# Side-chain changes in a nanobody directed at an Erwiniaceae peptidase

The target is a peptidase from Erwiniaceae.

Target sequence: MAFQNPAQNFAEQRLNLGDLVTLSPHSTFLVRSDSSYPEAGIMQGSVLAIDRAITPQHRHIIVAEVEGELVLRRLLINPVSALQELRGDETITLLDESQELPVWGVVAYALTDVAGLGFHHPPDE

Starting nanobody, numbered sequentially: QVQLVESGGGLVQPGGSLRLSCAASGFTFSSYDMTWVRQAPGKGPEWIATISQGGGTAYADSTKGRFTISRDNAKNTLYLQMTSLKPEDTALYYCARFGFGPDGGSLFGFRGPGTQVTVSS

Structure prediction before any mutation:
């Protein structure tokens, strides 16, 4: 039965945001940002999906460990490993290539409330 | 002025228990998710547990089943009950608001000075 009820499929199966994206619940944290990082497409009030199991790649937005703090950066790997700040002068800091990359997690998605409706039930961490 | 002040740390034997407290002031405590983070010397921060404003909880695997996060919104206080403590639990323990604040910076950048927990024979 390939087409039992097209109108029912339309009405009952509207886009579910959870179906649009893939989140790994074992490794993903949903984190609110009260500040903007426009270079990363992150607006004030966004909820970030930060996944600790994603292999970090060039130009990923990451949560990096810098001097004991966890901060948002752009990871640069080519031609050398570096972190780029996402605000201000966007300063690039070279990393010691003999050390493990200081990645706590990768920002996989940002959900932005552009209409100001709020997020009613943020997922557990 | 927004402040978080931890207390309850100390020296404890392996297998022992401690209850950490965090007194919050200068903000609407009940409106924020709160977290415990620890940092041992020479290591990066380690997330331990988060409690939502509605009381839902999440724990890191390293402490799951041994530590219990709780909050008392009427007293503006966050708690961490620790049991079955191990030498590897030795660290400076911080409470923090979970998330990136309005000025940017650290995921745990809004935190108190911490309380030392030392697990040793």
């Amino acid at each position: 039965m390939a087409f039992q009820n097209p109108a029912q499929n339309f009405a009952e199966q509207r886009l579910n945001l959870g179906d649009l994206v893939t989140l790994s619940p074992h490794s993903t944290f949903l984190v609110r940002s009260d500040s903007s990082y426009p270079e990363a497409g992150i607006m004030q009030g966004s909820v970030l999906a930060i996944d600790r199991a994603i292999t970090p790649q060039h130009r990923h937005i990451i949560v990096a460990e810098v001097e004991g703090e966890l901060v948002l950066r752009r990871l640069l790997i080519n031609p050398v490993s570096a972190l780029q700040e996402l605000r201000g002068d966007e300063t690039i800091t070279l990393l010691d290539e003999s050390q493990e990359l200081p990645v706590w997690g990768v920002v996989a998605y940002a959900l932005t409330d552009v209409a100001g409706l709020g997020f009613h039930h943020p997922p557990d961490e | 002025q927004v402040q978080l002040v931890e207390s309850g740390g100390g020296l404890v034997q392996p297998g022992g228990s401690l209850r950490l407290s965090c007194a919050a002031s200068g903000f609407t405590f009940s409106s924020y998710d709160m977290t415990w983070v620890r940092q041992a010397p020479g290591k990066g921060p380690e997330w331990i547990a988060t409690i939502s404003q509605g009381g839902g909880t999440a724990y890191a695997d390293s402490t799951k089943g041994r530590f219990t996060i709780s909050r008392d919104n009427a007293k503006n206080t966050l708690y961490l009950q620790m049991t079955s403590l191990k030498p590897e639990d030795t660290a400076l323990y911080y409470c923090a608001r979970f998330g990136f604040g309005p000025d940017g910076g650290s995921l745990f950048g809004f935190r108190g000075p911490g309380t030392q927990v030392t697990v040793s024979s």

All structures and binding effects described here are inferred by computation rather than observed.

## P102Y

Binder Pro102, in CDR3, grazes target Asp34, Ser35 and Arg87. Its change to tyrosine is predicted to reduce affinity, so the starting design remains the incumbent. The mutant cannot be placed reliably, but proline's rigidity may help shape the loop.

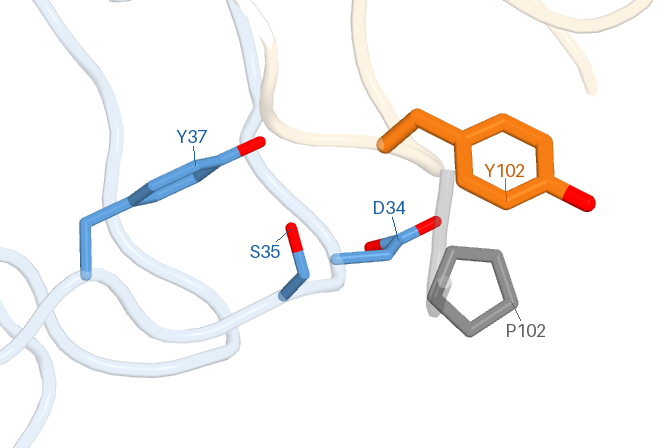
P102Y on the earlier pose, with the old side chain gray, the new one orange and target Asp34, Ser35 and Tyr37 blue. Dashes in these pictures mark polar contacts in a single prediction; the text counts only contacts that most of the models share.

## F100L

In CDR3, Phe100 rests against target Val31, Ser33, Leu48 and Leu72, forming main-chain hydrogen bonds with Arg32 and Asp34. Against the incumbent, F100L is predicted to give a better binder, and it is carried forward.

Leucine keeps both bonds and contacts target Ser33, Tyr37 and Leu72. Binder Tyr32 now meets target Arg32, and binder Arg97 forms a salt bridge with target Asp34, although binder Gly104 loses its bond to target Ser35. A smaller hydrophobic side chain may let the loop settle more comfortably.

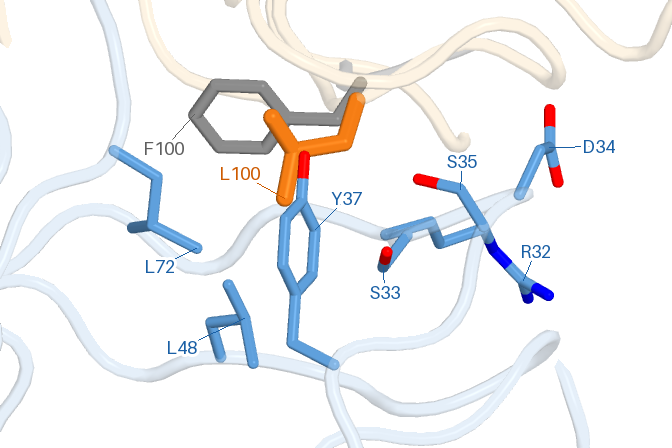
F100L among target Arg32, Ser33, Asp34, Tyr37 and Leu72.

## L100H

Histidine replaces the new Leu100, which lies against target Ser33, Tyr37 and Leu72. With this change, computed affinity falls sharply. No dependable pose emerges, but a polar ring probably suits this partly hydrophobic site poorly.

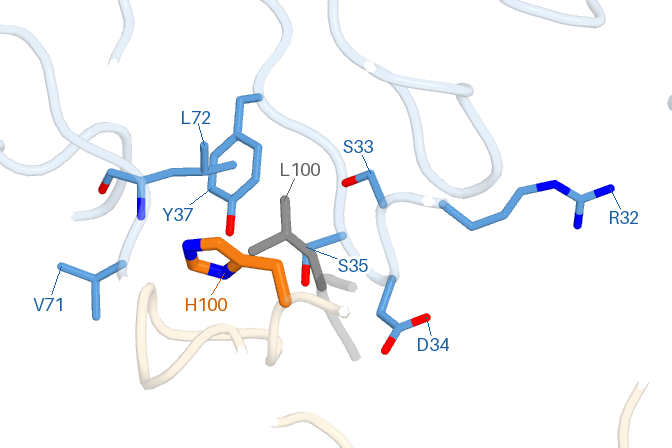
L100H beside target Ser33, Tyr37 and Leu72.

## F98L

Phe98 of CDR3 contacts a hydrophobic patch formed by target Val31, Leu70 and Trp104. F98L is modelled as a strongly affinity-reducing change. The binding geometry is uncertain; in this incumbent, leucine may cover too little of the patch to anchor the loop.

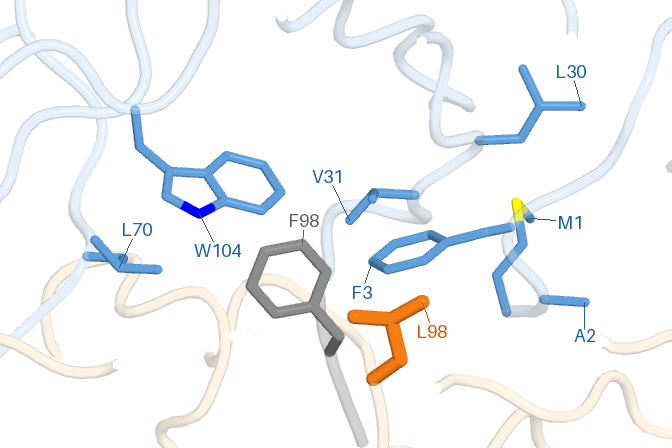
F98L near target Val31, Leu70 and Trp104.

## F110H

Phe110, at the end of CDR3, only brushes target Asp34. F110H is predicted to leave binding about unchanged and is not retained. Histidine makes no lasting target contact, consistent with a peripheral position.

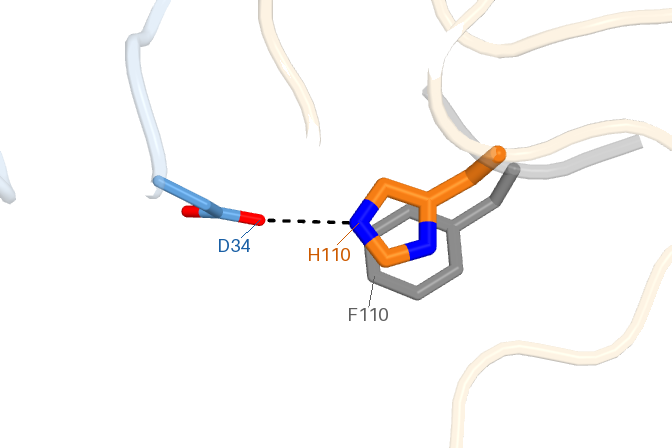
F110H with target Asp34.

## L100F and F108L

This mutant restores Phe100 where leucine meets target Ser33, Tyr37 and Leu72, and shortens CDR3 Phe108, which lies on target Glu69 and Leu70. With both changes introduced, predicted affinity falls. No reliable pose results. The earlier preference for leucine at binder position 100 could explain the loss, leaving the effect of F108L unresolved.

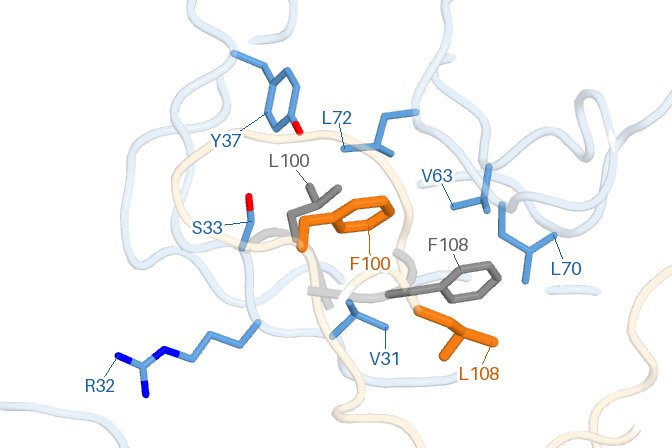
L100F and F108L with target Ser33, Tyr37, Leu70 and Leu72.

## A58L and F108W

Ala58 in CDR2 touches target Phe29 and Arg52, while binder Phe108 covers target Glu69 and Leu70. Enlarging both is computed to reduce affinity greatly. The complex is poorly defined, and crowding at either position is plausible.

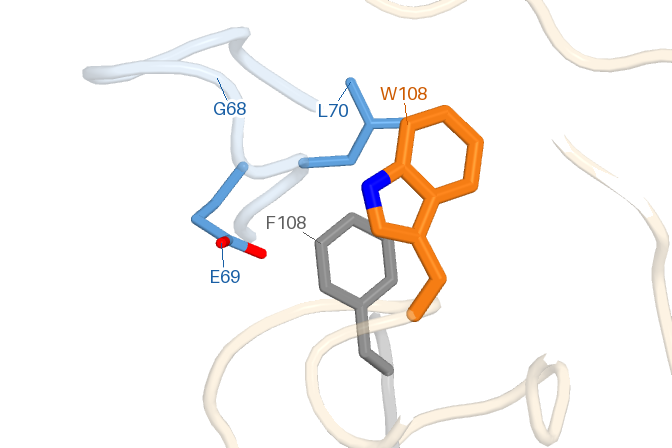
F108W beside target Gly68, Glu69 and Leu70.

## F98I and G99E

These CDR3 changes replace Phe98, on target Val31, Leu70 and Trp104, and Gly99, which skims target Val31 and Arg32. The pair is predicted to make a much poorer binder than the incumbent. Without a trustworthy pose, the loss of aromatic surface cannot be separated from the addition of a charged side chain.

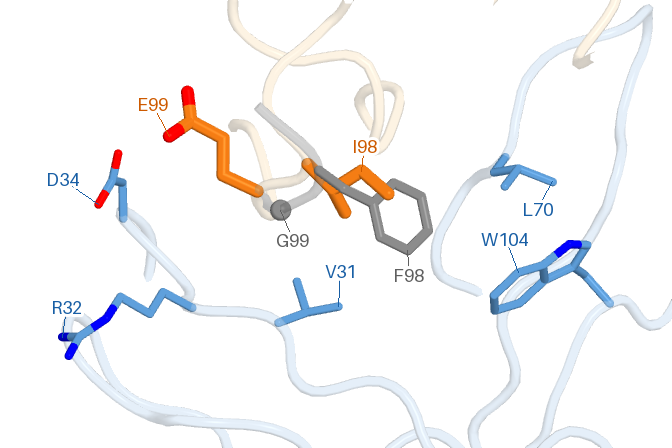
F98I and G99E near target Val31, Arg32, Leu70 and Trp104.

## G105F

Gly105 in CDR3 hydrogen-bonds through its backbone to target Tyr37. With phenylalanine here, modelled affinity drops steeply. The mutant finds no convincing placement, perhaps because the turn cannot accommodate a bulky ring.

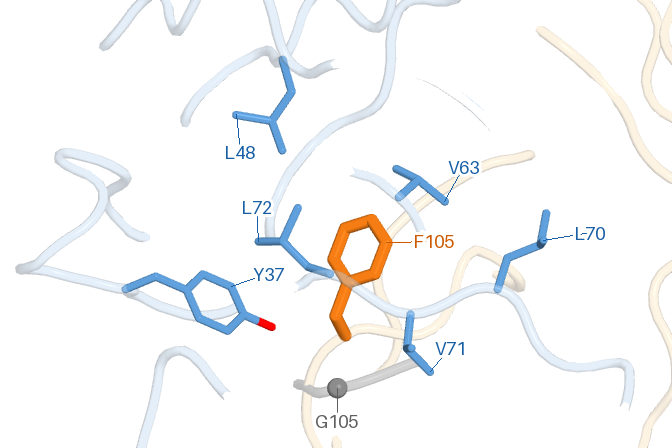
G105F among target Tyr37, Leu70, Val71 and Leu72.

## P102Y and L107N

Within CDR3, Pro102 now rests on target Asp34, while Leu107 contacts target Val63, Leu70 and Val71 and pairs with the Leu70 backbone. Together, P102Y and L107N are predicted to lower affinity.

The binder shifts, both new residues make only glancing contacts, and the backbone bond between binder Leu100 and target Arg32 disappears. Asparagine is a poor match for a hydrophobic surface, but P102Y is unfavorable alone in the starting design, so both may contribute.

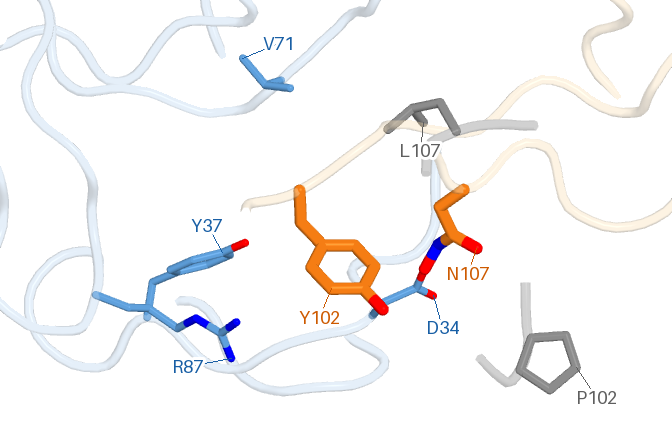
P102Y and L107N near target Asp34, Tyr37, Val71 and Arg87, with the old binder laid onto the new pose.

## T57A and S106Y

Thr57 in CDR2 lightly touches target Phe29, as Ser106 in CDR3 does target Glu69, Leu70 and Val71. The double change is expected to leave a far weaker binder. No clear pose emerges, and the slight original contacts do not explain so large a loss.

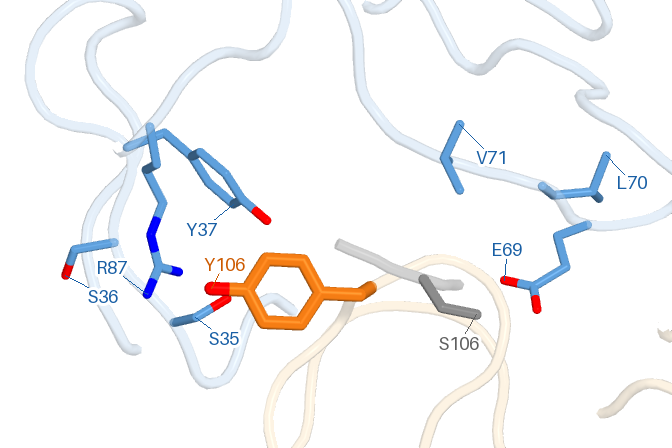
S106Y on the earlier pose, near target Glu69, Leu70 and Val71.

## L107H

Binder Leu107, seated on target Val63, Leu70 and Val71, now changes alone. With histidine introduced, predicted affinity falls markedly. Although the geometry is uncertain, this and the asparagine-containing mutant suggest that the site needs a nonpolar partner.

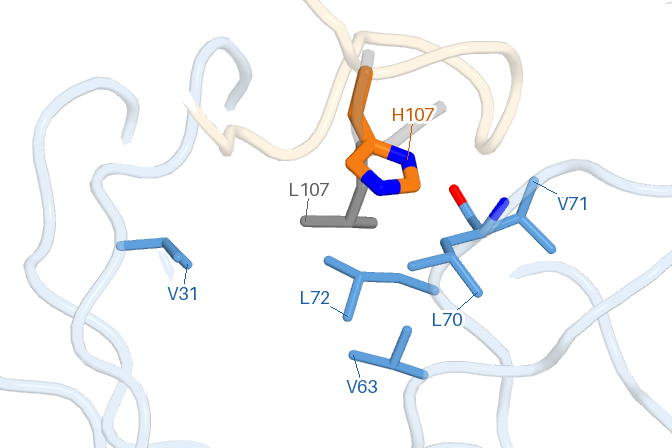
L107H with target Val31, Val63, Leu70 and Val71.

## G56L and F98I

Gly56 in CDR2 grazes target Phe29, and binder Phe98 covers target Val31, Leu70 and Trp104. This combination is modelled as strongly affinity-reducing. It yields no dependable pose. Suspicion falls again on removal of the ring, but F98I is not tested alone.

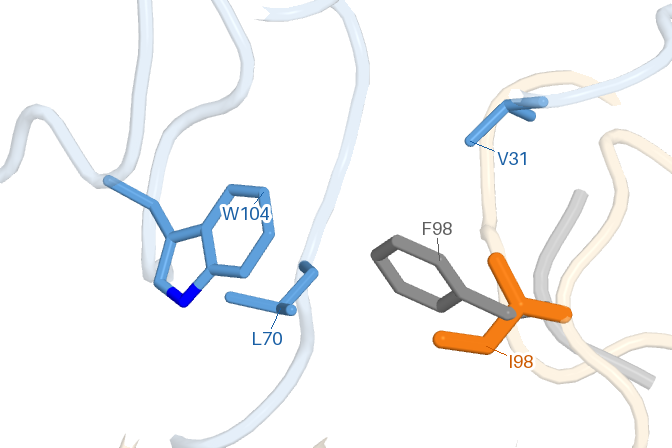
F98I beside target Val31, Leu70 and Trp104.

## Y32K and L100E

Tyr32 in CDR1 lies against target Arg32, and binder Leu100 against target Ser33, Tyr37 and Leu72. Compared with the incumbent, the mutant is predicted to bind far more poorly. Its placement is unresolved. Lysine could repel the arginine, and glutamate would be costly to bury, so either might be responsible.

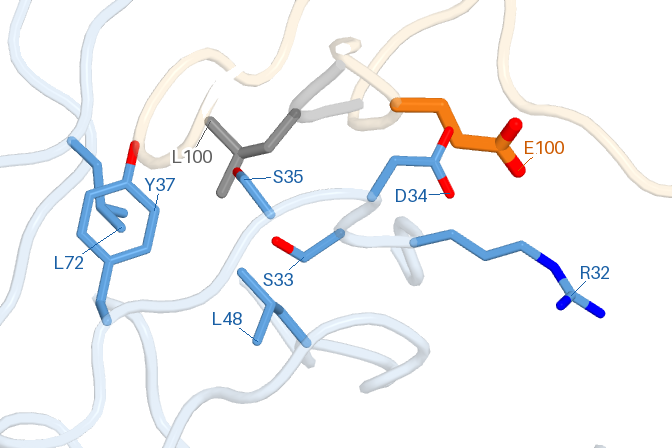
L100E on the earlier pose, among target Ser33, Tyr37, Leu48 and Leu72.

## S52N

Ser52 in CDR2 contacts target Phe29. With asparagine introduced, computed affinity rises substantially, and this mutant, which also carries Leu100, becomes the incumbent.

Asn52 keeps that contact and adds hydrogen bonds to the backbone of target Pro25 and Thr28. Its amide probably reaches groups that the shorter serine cannot. Elsewhere, binder Ser31, Asp33 and Leu107 gain contacts with target Arg32, Leu30 and Val31, respectively. These gains apparently outweigh losses that include the salt bridge from binder Arg97 to target Asp34.

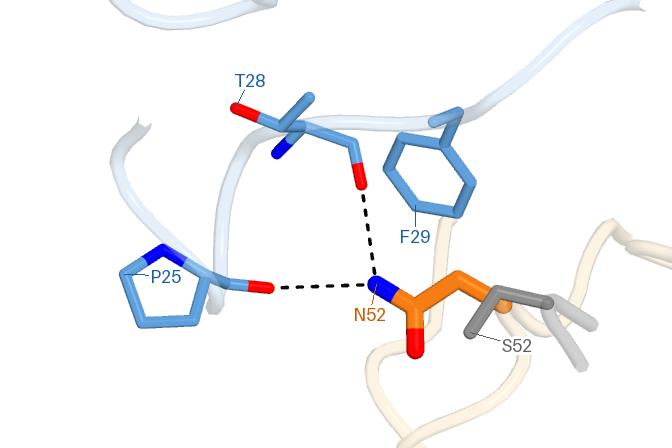
S52N with target Pro25, Thr28 and Phe29.

## F98L and G105D

Binder Phe98 now spans target Phe29, Val31, Leu70 and Trp104, while binder Gly105 brushes target Tyr37, Leu70 and Val71. The paired change is predicted to be roughly affinity-neutral and is not kept.

Leu98 retains only target Val31, whereas Asp105 forms a main-chain hydrogen bond with target Leu72 and a salt bridge with target Arg73. These may offset the lost packing, although Asn52 could also make F98L more tolerable than before.

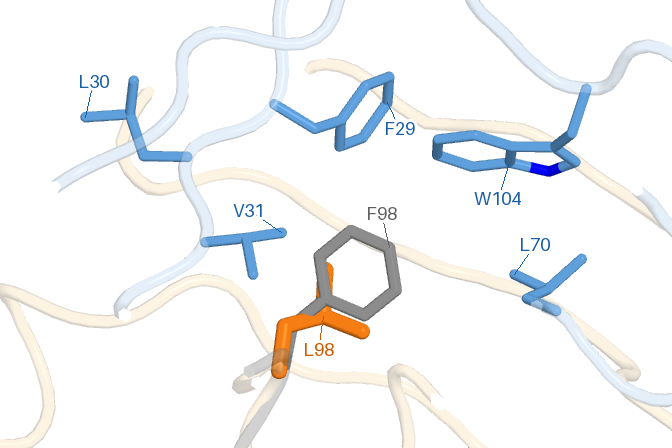
F98L near target Phe29, Val31, Leu70 and Trp104.

## G99S and L100I

Binder Gly99 skims target Val31 and Arg32, and its neighbor Leu100 contacts target Ser33, Tyr37 and Leu72. Against the incumbent, the pair is predicted to give a better binder, and both changes are carried forward.

Ser99 rests on target Arg32. Ile100 meets target Val31, Ser33 and Leu72 and preserves the main-chain bonds to Arg32 and Asp34. The backbones of binder Pro102 and Gly104 also gain bonds to target Ser35. Replacing glycine and adding a β-branched residue may both steady an extended backbone, but their contributions are not separated.

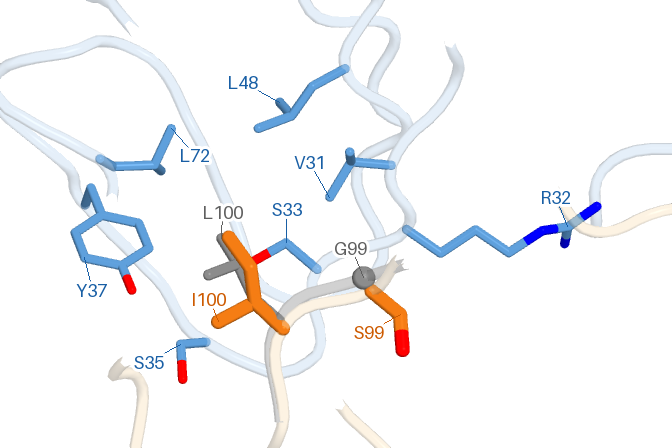
G99S and L100I among target Val31, Arg32, Ser33 and Leu72.

## A58L and G104Y

Binder Ala58 touches target Phe29 and Arg52, and the backbone of CDR3 Gly104 bonds to target Ser35. With both enlarged, predicted affinity falls sharply.

The binder moves: Leu58 has no stable contact, Tyr104 merely grazes target Tyr37, Val71 and Arg73, and binder Asp33 loses its hold on target Phe29 and Leu30. Added bulk at either position may be incompatible with the earlier pose.

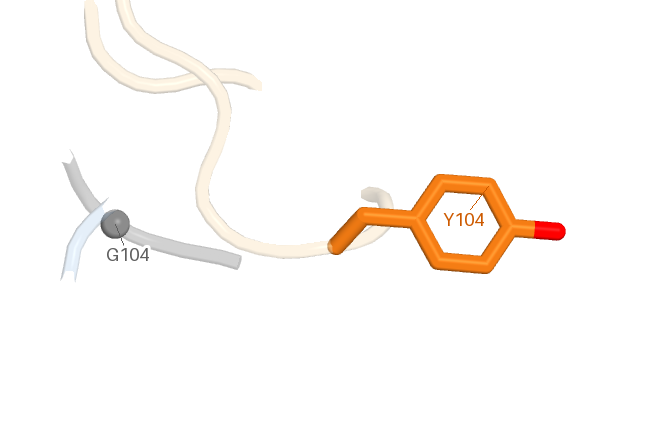
G104Y, with the old binder laid onto the new pose and no target residue near enough to draw.

## S52N, G99S and F100I together

The best design overall differs from the start by these three changes and is predicted to bind far better, with a confidently modelled interface.

Final sequence: QVQLVESGGGLVQPGGSLRLSCAASGFTFSSYDMTWVRQAPGKGPEWIATINQGGGTAYADSTKGRFTISRDNAKNTLYLQMTSLKPEDTALYYCARFSIGPDGGSLFGFRGPGTQVTVSS

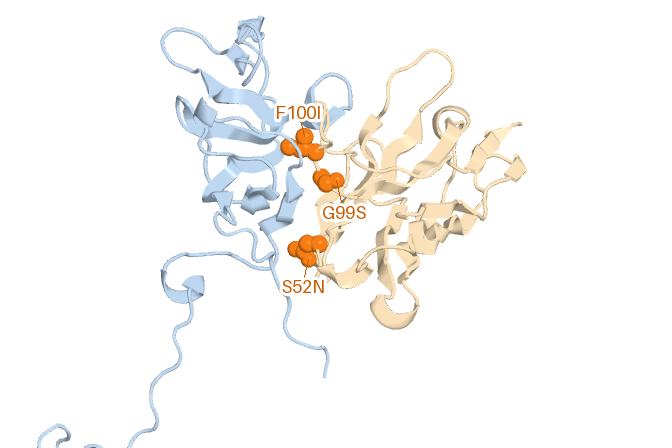
The final complex, with the target pale blue, the binder pale orange and the changed side chains as orange spheres.

## What the target wants from a binder

The predictions favor a binder that hydrogen-bonds to the target's backbone while covering the adjacent hydrophobic surface. In CDR2, they favor asparagine at position 52, reaching target Pro25 and Thr28. In CDR3, they favor an aliphatic residue at 100, best as isoleucine alongside Ser99, an aromatic ring at 98 over target Val31, Leu70 and Trp104, and leucine at 107. Binder positions 100 and 107 each combine nonpolar packing with main-chain pairing. Binder Ser31 to Asp33, Trp47 and Phe108 extend the interface, whereas position 110 appears peripheral.

The predictions disfavor polar or charged residues at binder positions 100 and 107, tyrosine in place of Pro102 and a bulky ring at 105. Enlarging positions 58, 104, 106 or 108 also appears risky, although that evidence comes only from double changes.